# A helical minibinder against a bacterial cytochrome c

A phenylalanine on one of the target's helices is the landmark of this site, and both contacting helices of the starting binder reached it. The target was a cytochrome c from a Deltaproteobacteria bacterium, and the binder was a miniprotein of 90 residues.

Target sequence: MRRVLPLVLVAACNTSTGAGSSVDGADLYAKFCAPCHGVAGKPDATMIARLGVRDLTSPELRARITPALIDYQIRAGSQNKLMPSFAGAFTDEQIKAIAEYVASPKFLAR

Starting binder: QNSSSSSDDEEESERRRKKFQEIIKQIIKLSNLMDSGASTKELQKIYDSLKKRLKELEKQLPKFNDQEFFLYLYASQQLERLEKKLKKRQ

Predicted complex (target, then binder):
């Protein structure tokens, strides 16, 4: 959805005070999320079956996915407590960057 | 077949999960500090503290359920990655 780009543009254009923020959602995902969710968002079968790790590529999720949904999930953590709450660990900009990346079509292109 | 023993195990399991979650949060903060150029000495102190906390949890390894074991492996893998970065800073 090209309208996701306006959010990025708002972050770049709207924040005349936000100089120096260099946040790479894809890099953050690879470092901190991929060990459980898989590099391309598809966990191995053991992670799904035994731990309930969410498949981020499932058609059901992708039909409903928005940056806001992912942002909320990152902040809240999972109900089984395996995925911790990242509020207070990642900055707001980092959470937003991860959420935009995961929700974007380019996440599936990997 | 005393099920109250099972309830105590779940409560202890919840406490371990919270400690793992806190360690993981601090790992992310340490990674951010490394990216922002904090001194290697400061970064090493934080790393050593997290490693010690993880080793304390490791003493309970025989009691870990699958979720706790995976949290332990995740935290261990992340700390190993950060240790390698610290060694490169010399």
């Amino acid at each position: 959805m090209r309208r996701v780009l306006p959010l990025v543009l708002v972050a770049a254009c709207n924040t005349s005070t936000g100089a120096g923020s260099s946040v790479d959602g894809a890099d953050l995902y690879a470092k901190f999320c991929a060990p459980c969710h898989g590099v391309a968002g598809k966990p191995d079968a053991t992670m799904i079956a035994r731990l309930g790790v969410r498949d981020l590529t499932s058609p059901e999720l992708r039909a409903r996915i928005t940056p806001a949904l992912i942002d909320y999930q990152i902040r809240a953590g999972s109900q089984n407590k395996l995925m911790p709450s990242f509020a207070g660990a990642f900055t707001d900009e980092q959470i937003k960057a991860i959420a935009e990346y995961v929700a974007s079509p380019k996440f599936l292109a990997r | 077949q005393n099920s109250s023993s099972s309830s105590d195990d779940e409560e202890e399991s919840e406490r371990r999960r919270k400690k793992f979650q806190e360690i993981i949060k601090q790992i992310i903060k340490l990674s951010n500090l490394m990216d922002s150029g904090a001194s290697t000495k400061e970064l090493q102190k934080i790393y050593d503290s997290l490693k010690k906390r993880l080793k304390e949890l490791e003493k309970q390894l025989p009691k870990f359920n699958d979720q706790e074991f995976f949290l332990y492996l995740y935290a261990s893998q992340q700390l190993e990655r950060l240790e390698k970065k610290l060694k490169k800073r010399q």

Nothing was tested at the bench, so all structures and outcomes here are computed predictions.

That phenylalanine was target Phe32. Ile28, on binder helix 1, lay against it and against target Phe86, Ala89 and Phe90. From helix 3, Tyr74 and Gln78 also touched it, while hydrogen bonding to the target backbone. Each step mutated the binder and was compared with the working design, the best so far.

## Helix 3 along the target surface

Step 1 made p.Asp35Ser, p.Leu71His and p.Lys85Glu, and the modelled interface improved. Leu71 had simply rested on target Leu82, whereas histidine also hydrogen bonded to its backbone. Glu85 removed a positive charge near target Lys31, and position 35 had no lasting contact. The new bond and the eased repulsion may both have helped. This became the working design.

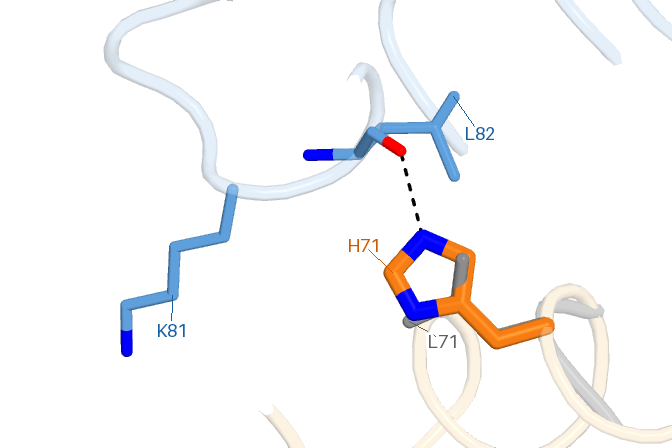
The p.Leu71His site by target Lys81 and Leu82, with the old side chain gray, the new one orange and target residues blue. Each close-up shows one of several predicted models, with close polar atoms joined by dashes; the text goes by what most predictions agree on, which may be fewer bonds.

Step 2 combined p.Thr40Val, p.Phe70Ala and p.Gln77Met, which were predicted to strengthen binding. Phe70 had touched target Cys36, Met47, Leu51 and Leu82; alanine kept only Leu82. Met77 settled on target Pro35, which glutamine had grazed, and position 40 stayed out of contact. The binder shifted, losing Asp66's salt bridge to target Arg50, while His71 gained target Pro84 and a bond to the backbone of target Lys81. Removing bulk may have allowed a better fit. All three mutations were kept.

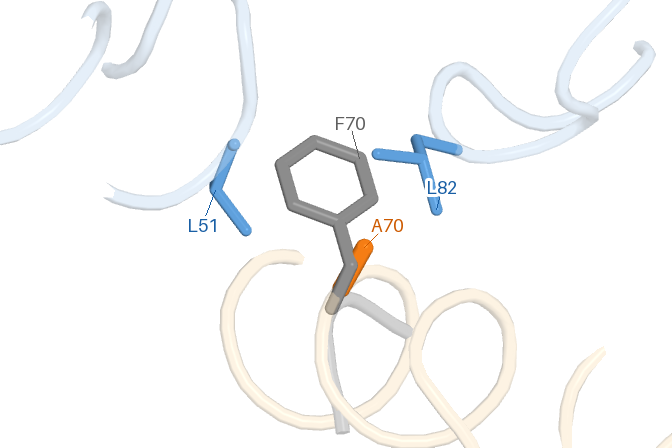
The p.Phe70Ala site with target Leu51 and Leu82, the old binder overlaid on the new pose.

## Helix 1 and the phenylalanine cluster

In step 3, p.Lys25Arg, p.Ile28Glu and p.Arg81Ala were predicted to be severely damaging. No reliable binding pose emerged. Glutamate would place a charge among the target phenylalanines that Ile28 had covered, a likely cost, but alanine also removed the side chain that had bonded to the backbone of target Lys31.

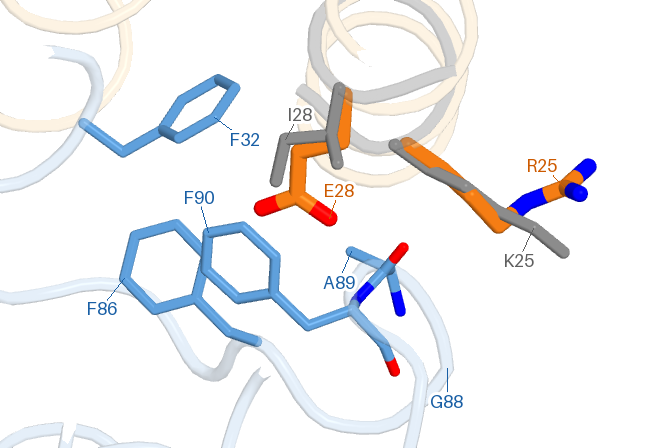
The p.Ile28Glu and p.Lys25Arg sites, overlaid on the earlier pose, by target Phe32, Phe86, Ala89 and Phe90.

With p.Ile24Thr, p.Ile28Thr and p.Met77Phe in step 4, the modelled interface deteriorated sharply. Thr28 bonded to the backbone of target Ala89 but touched only Phe90 of the three target rings. Thr24 traded target Pro84 for Phe86, and Phe77 added target Cys36 and Met47. His71 and Tyr74 lost their backbone bonds, and the gains apparently could not compensate.

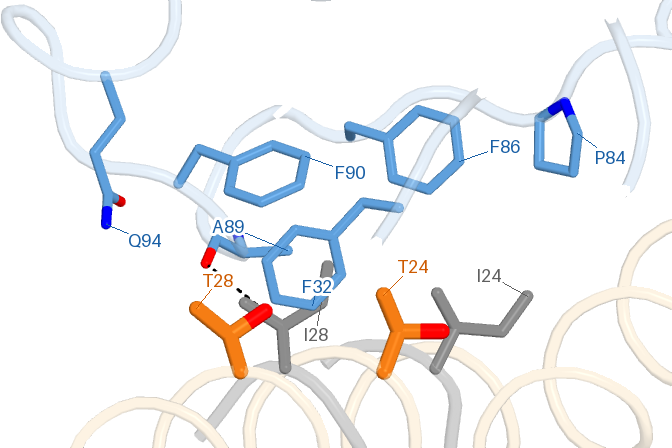
The p.Ile28Thr and p.Ile24Thr sites with target Phe32, Pro84, Phe86 and Phe90.

Step 5 introduced p.Ile28Arg, p.Phe69Leu and p.Arg81Lys, and was expected to hurt badly. The binder could not be placed with confidence. Phe69 had made no lasting contact and lysine preserved the charge at 81, so the likeliest cause was a long, charged arginine facing the target's aromatic cluster.

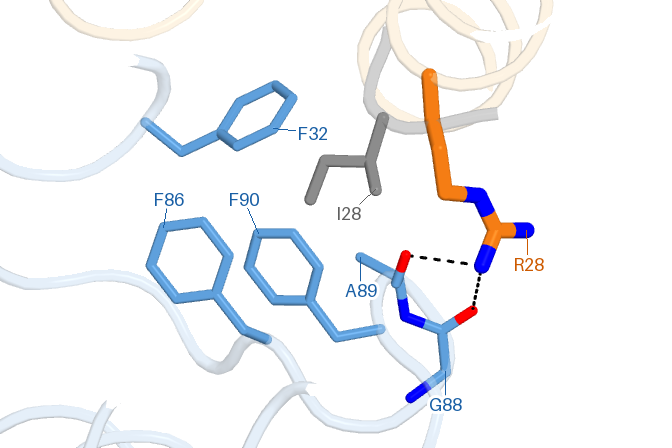
The p.Ile28Arg site among target Phe32, Phe86 and Phe90.

Step 6, with p.Ile28Asn, p.His71Lys and p.Gln78Lys, was predicted to weaken binding greatly. Again the pose was uncertain. Asparagine put a polar amide at a hydrophobic contact, and the lysines replaced side chains bonded to the backbone of target Lys81 and Lys31. Any of these could have contributed.

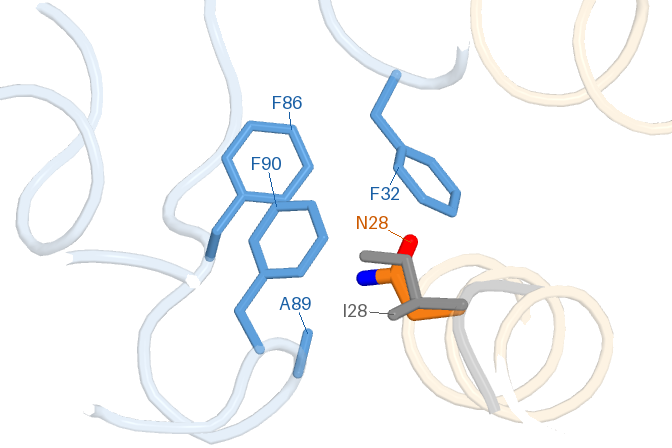
The p.Ile28Asn site, overlaid on the earlier pose, facing target Phe32, Phe86 and Phe90.

## The contact face of helix 3

Step 7 made p.Asp66Glu, p.Met77Lys and p.Gln78Leu, which were predicted to be tolerated, with no real gain. Glu66 skimmed target Leu82 as aspartate had. Lys77 still lay on target Pro35, presumably through its hydrocarbon stem. Leu78 kept target Phe32 but lost the backbone bond to target Lys31, suggesting that this bond was dispensable here. The working design was unchanged.

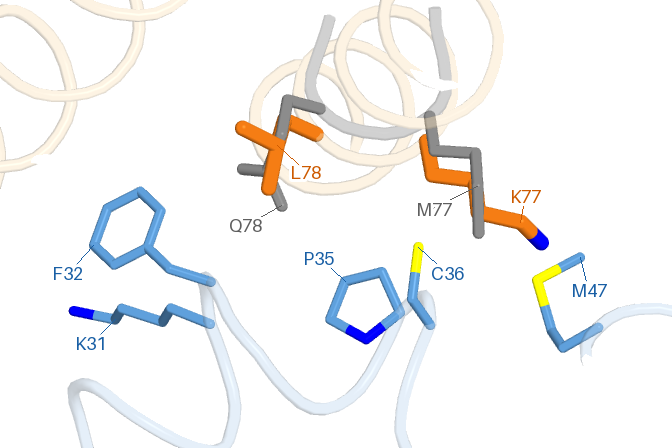
The p.Gln78Leu and p.Met77Lys sites by target Lys31, Phe32 and Pro35.

In step 8, p.Asp66Asn, p.Ala70Glu and p.Tyr74His were expected to do considerable harm. No dependable pose was found. Tyr74 had covered target Phe32 and Phe86 and bonded to the former's backbone, a reach that histidine probably lacked. Glu70 also put a charge where alanine had met target Leu82.

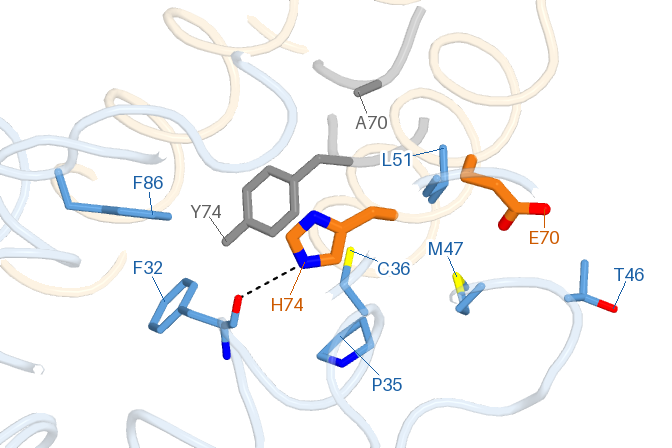
The p.Tyr74His and p.Ala70Glu sites near target Phe32, Leu51 and Phe86.

## The aromatic patch and the interface rim

Step 9 brought p.Lys18Ala, p.Ile28Val and p.Glu83Gln, and was predicted to be advantageous. Valine, hydrophobic and β-branched like isoleucine but one carbon smaller, kept target Phe32, Ala89 and Phe90 while losing Phe86. Binder positions 18 and 83 had no lasting contacts, so the gain had no obvious structural explanation. This became the working design.

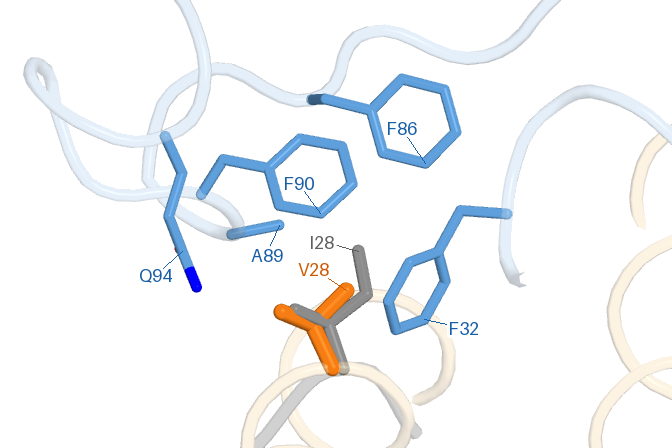
The p.Ile28Val site with target Phe32, Phe86, Ala89 and Phe90.

Under p.Val28Leu, p.Asn32His and p.Phe69Lys in step 10, the modelled interface deteriorated markedly. Leu28 lost target Ala89, His32 lost asparagine's hydrogen bond to target Gln94, and Lys69 no longer grazed target Arg50. The binder shifted, and His71 lost its backbone bond. Leucine's different branching may have mattered, though it was not tested alone.

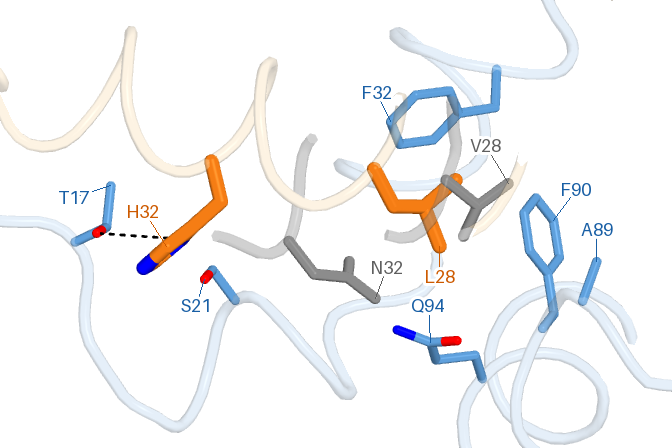
The p.Val28Leu and p.Asn32His sites by target Phe32, Ala89, Phe90 and Gln94.

Step 11 tried p.Ser36Glu, p.Asp66Glu and p.Gln67Ser, with little predicted effect on binding. Position 36 remained out of contact and position 66 marginal. Ser67 kept glutamine's contact with target Lys81 and added Leu82. These peripheral positions seemed permissive, but the mutations were not retained.

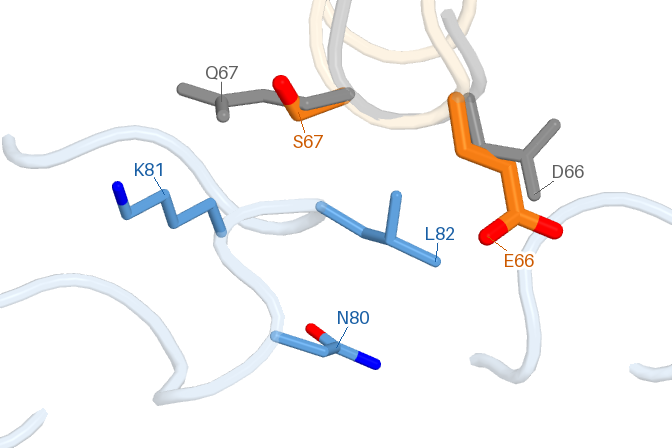
The p.Gln67Ser and p.Asp66Glu sites beside target Asn80, Lys81 and Leu82.

In step 12, p.Val28Tyr, p.Ser31Trp and p.Arg81Trp were predicted to be highly damaging. The model gave no trustworthy pose. Binder Val28 and Ser31 had both sat against target Phe32, and binder Arg81 against target Lys31. The large rings probably overcrowded this area.

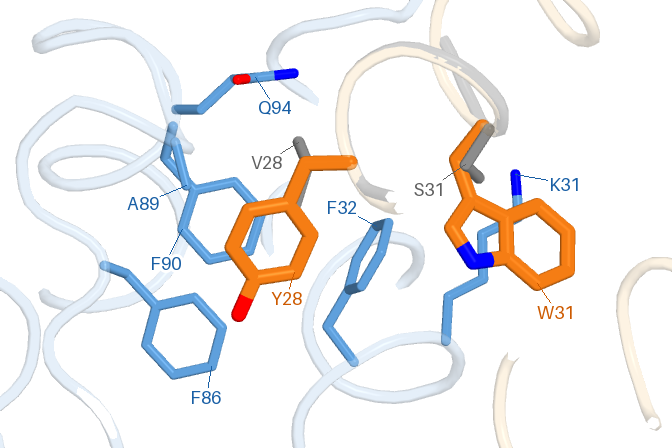
The p.Val28Tyr and p.Ser31Trp sites, overlaid on the earlier pose, near target Phe32, Phe86 and Phe90.

## Around target Leu51 and Leu82

Step 13 combined p.Phe69Leu, p.Ala70Phe and p.Arg81Met, and was expected to hurt substantially. Phe70 added target Cys36 and Leu51 to Leu82, Leu69 lost the light touch on target Arg50, and Met81 only brushed target Lys31, where arginine had rested firmly. Echoing step 2, more contact at position 70 did not mean a better design.

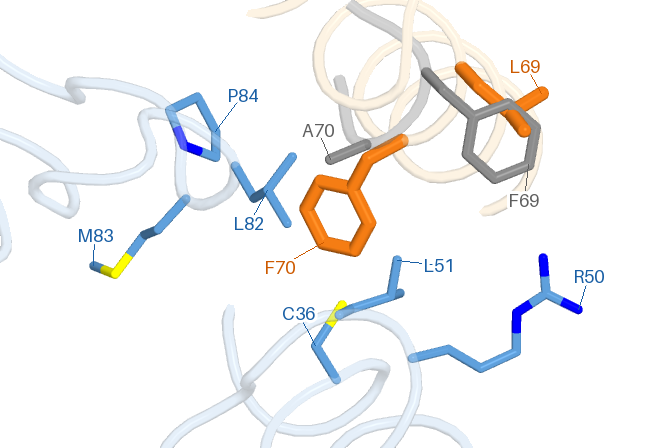
The p.Ala70Phe and p.Phe69Leu sites with target Cys36, Arg50, Leu51 and Leu82.

Step 14 made p.Lys19Glu, p.Phe69Leu and p.Ala70Ser, which were predicted to weaken binding, though less drastically. Ser70 stayed on target Leu82 and bonded to its backbone, while positions 19 and 69 made no lasting contact. A hydroxyl may suit this spot less than a methyl, but Leu69, shared with step 13, could also have been responsible.

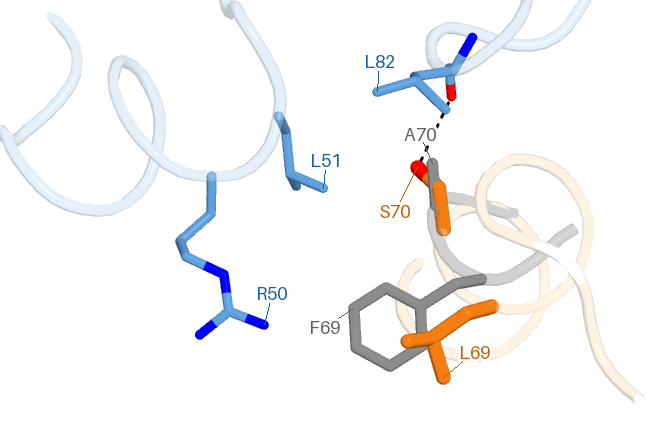
The p.Ala70Ser and p.Phe69Leu sites with target Arg50, Leu51 and Leu82.

With p.Asp66Phe, p.Ala70Arg and p.Met77Pro in step 15, the modelled interface deteriorated greatly. Phe66 only skimmed the target, Arg70 brought bulk and charge against target Leu51 and Leu82, and Pro77 lost target Pro35. Proline, lacking a backbone NH, may also have distorted helix 3.

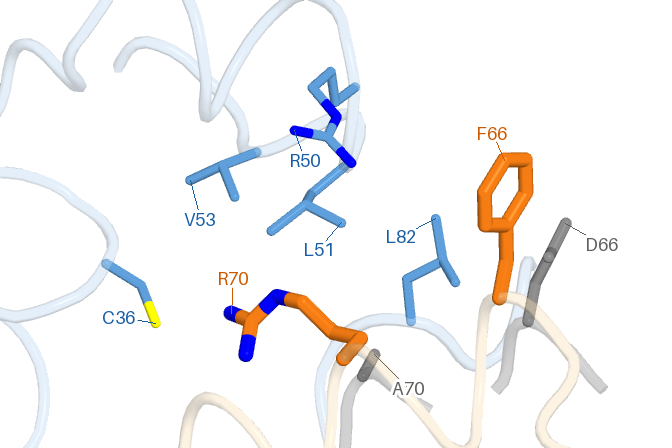
The p.Ala70Arg and p.Asp66Phe sites by target Arg50, Leu51 and Leu82.

Step 16 introduced p.Val28Ile, p.Ala70Ile and p.Tyr74Phe, and was predicted to be very damaging. Ile28 regained target Phe86, and Ile70 added target Leu51. Phe74 kept its ring contacts but, lacking the hydroxyl, lost the bond to target Phe32's backbone. Since earlier working designs carried Ile28, the other two mutations were likelier causes.

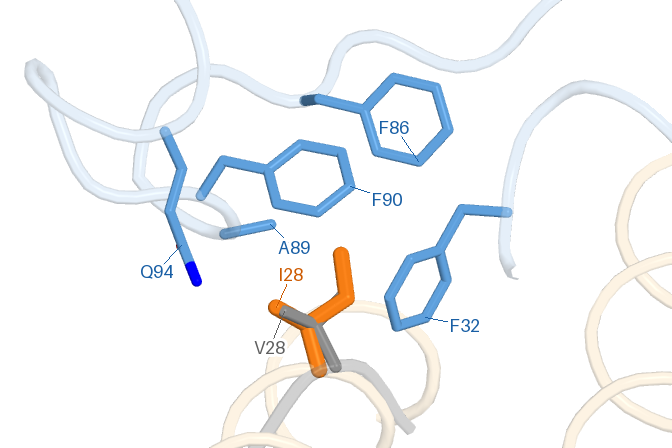
The p.Val28Ile site among target Phe32, Phe86, Ala89 and Phe90.

In step 17, p.Ala70Ile, p.His71Gln and p.Met77Phe were predicted to weaken binding sharply. Ile70 again reached target Leu51, and Phe77 stayed on target Pro35. Gln71 lost both histidine's contact with target Pro84 and its bond to target Lys81's backbone. That loss, or crowding at 70, could explain the result.

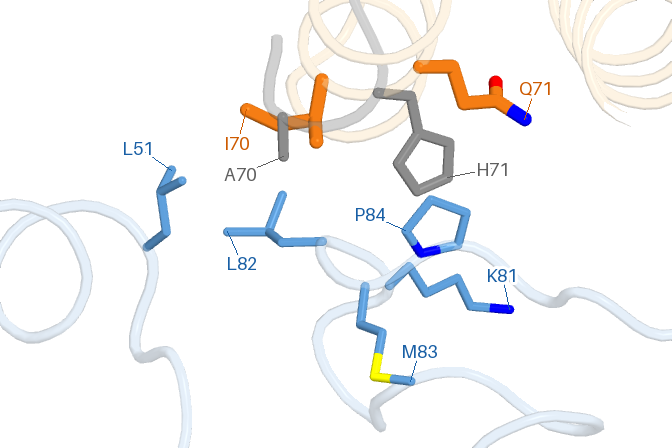
The p.Ala70Ile and p.His71Gln sites with target Leu51, Lys81, Leu82 and Pro84.

## The whole interface

The best design came from step 9 and carried the mutations of steps 1, 2 and 9. Its modelled interface was confident and greatly improved over the start.

Final binder: QNSSSSSDDEEESERRRAKFQEIIKQIVKLSNLMSSGASVKELQKIYDSLKKRLKELEKQLPKFNDQEFAHYLYASMQLERLQKELKKRQ

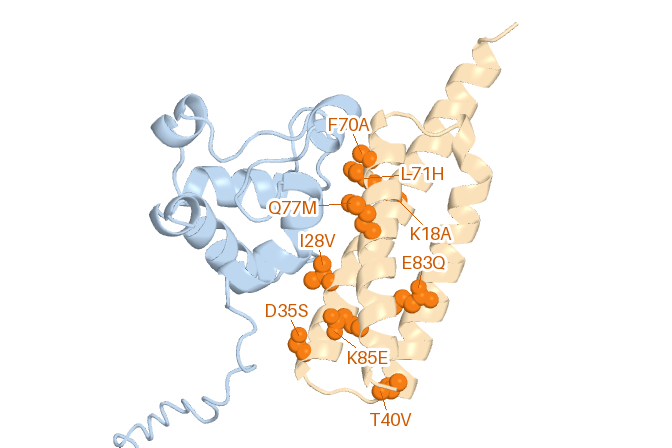
The final complex, with the target pale blue, the binder pale orange and side chains that differ from the start as orange spheres.

Because mutations came in groups, the preferences at single positions remain inferences. On helix 1, the predictions favored valine or isoleucine at 28 against target Phe32 and Phe90, supported by Ile24 on target Pro84 and Phe86, a small Ser31, and Asn32 bonded to target Gln94.

On helix 3, they favored alanine at 70 against target Leu82, with His71 and Tyr74 each pairing ring contact with a hydrogen bond to the target backbone. Flexible methionine or lysine at 77 suited target Pro35, and Arg81 stayed beside target Lys31. Positions 66, 67 and 78 allowed some variation.

The predictions argued against polar, charged or bulkier residues at 28, anything larger than alanine at 70, proline within helix 3, and losing the backbone bonds of His71 or Tyr74.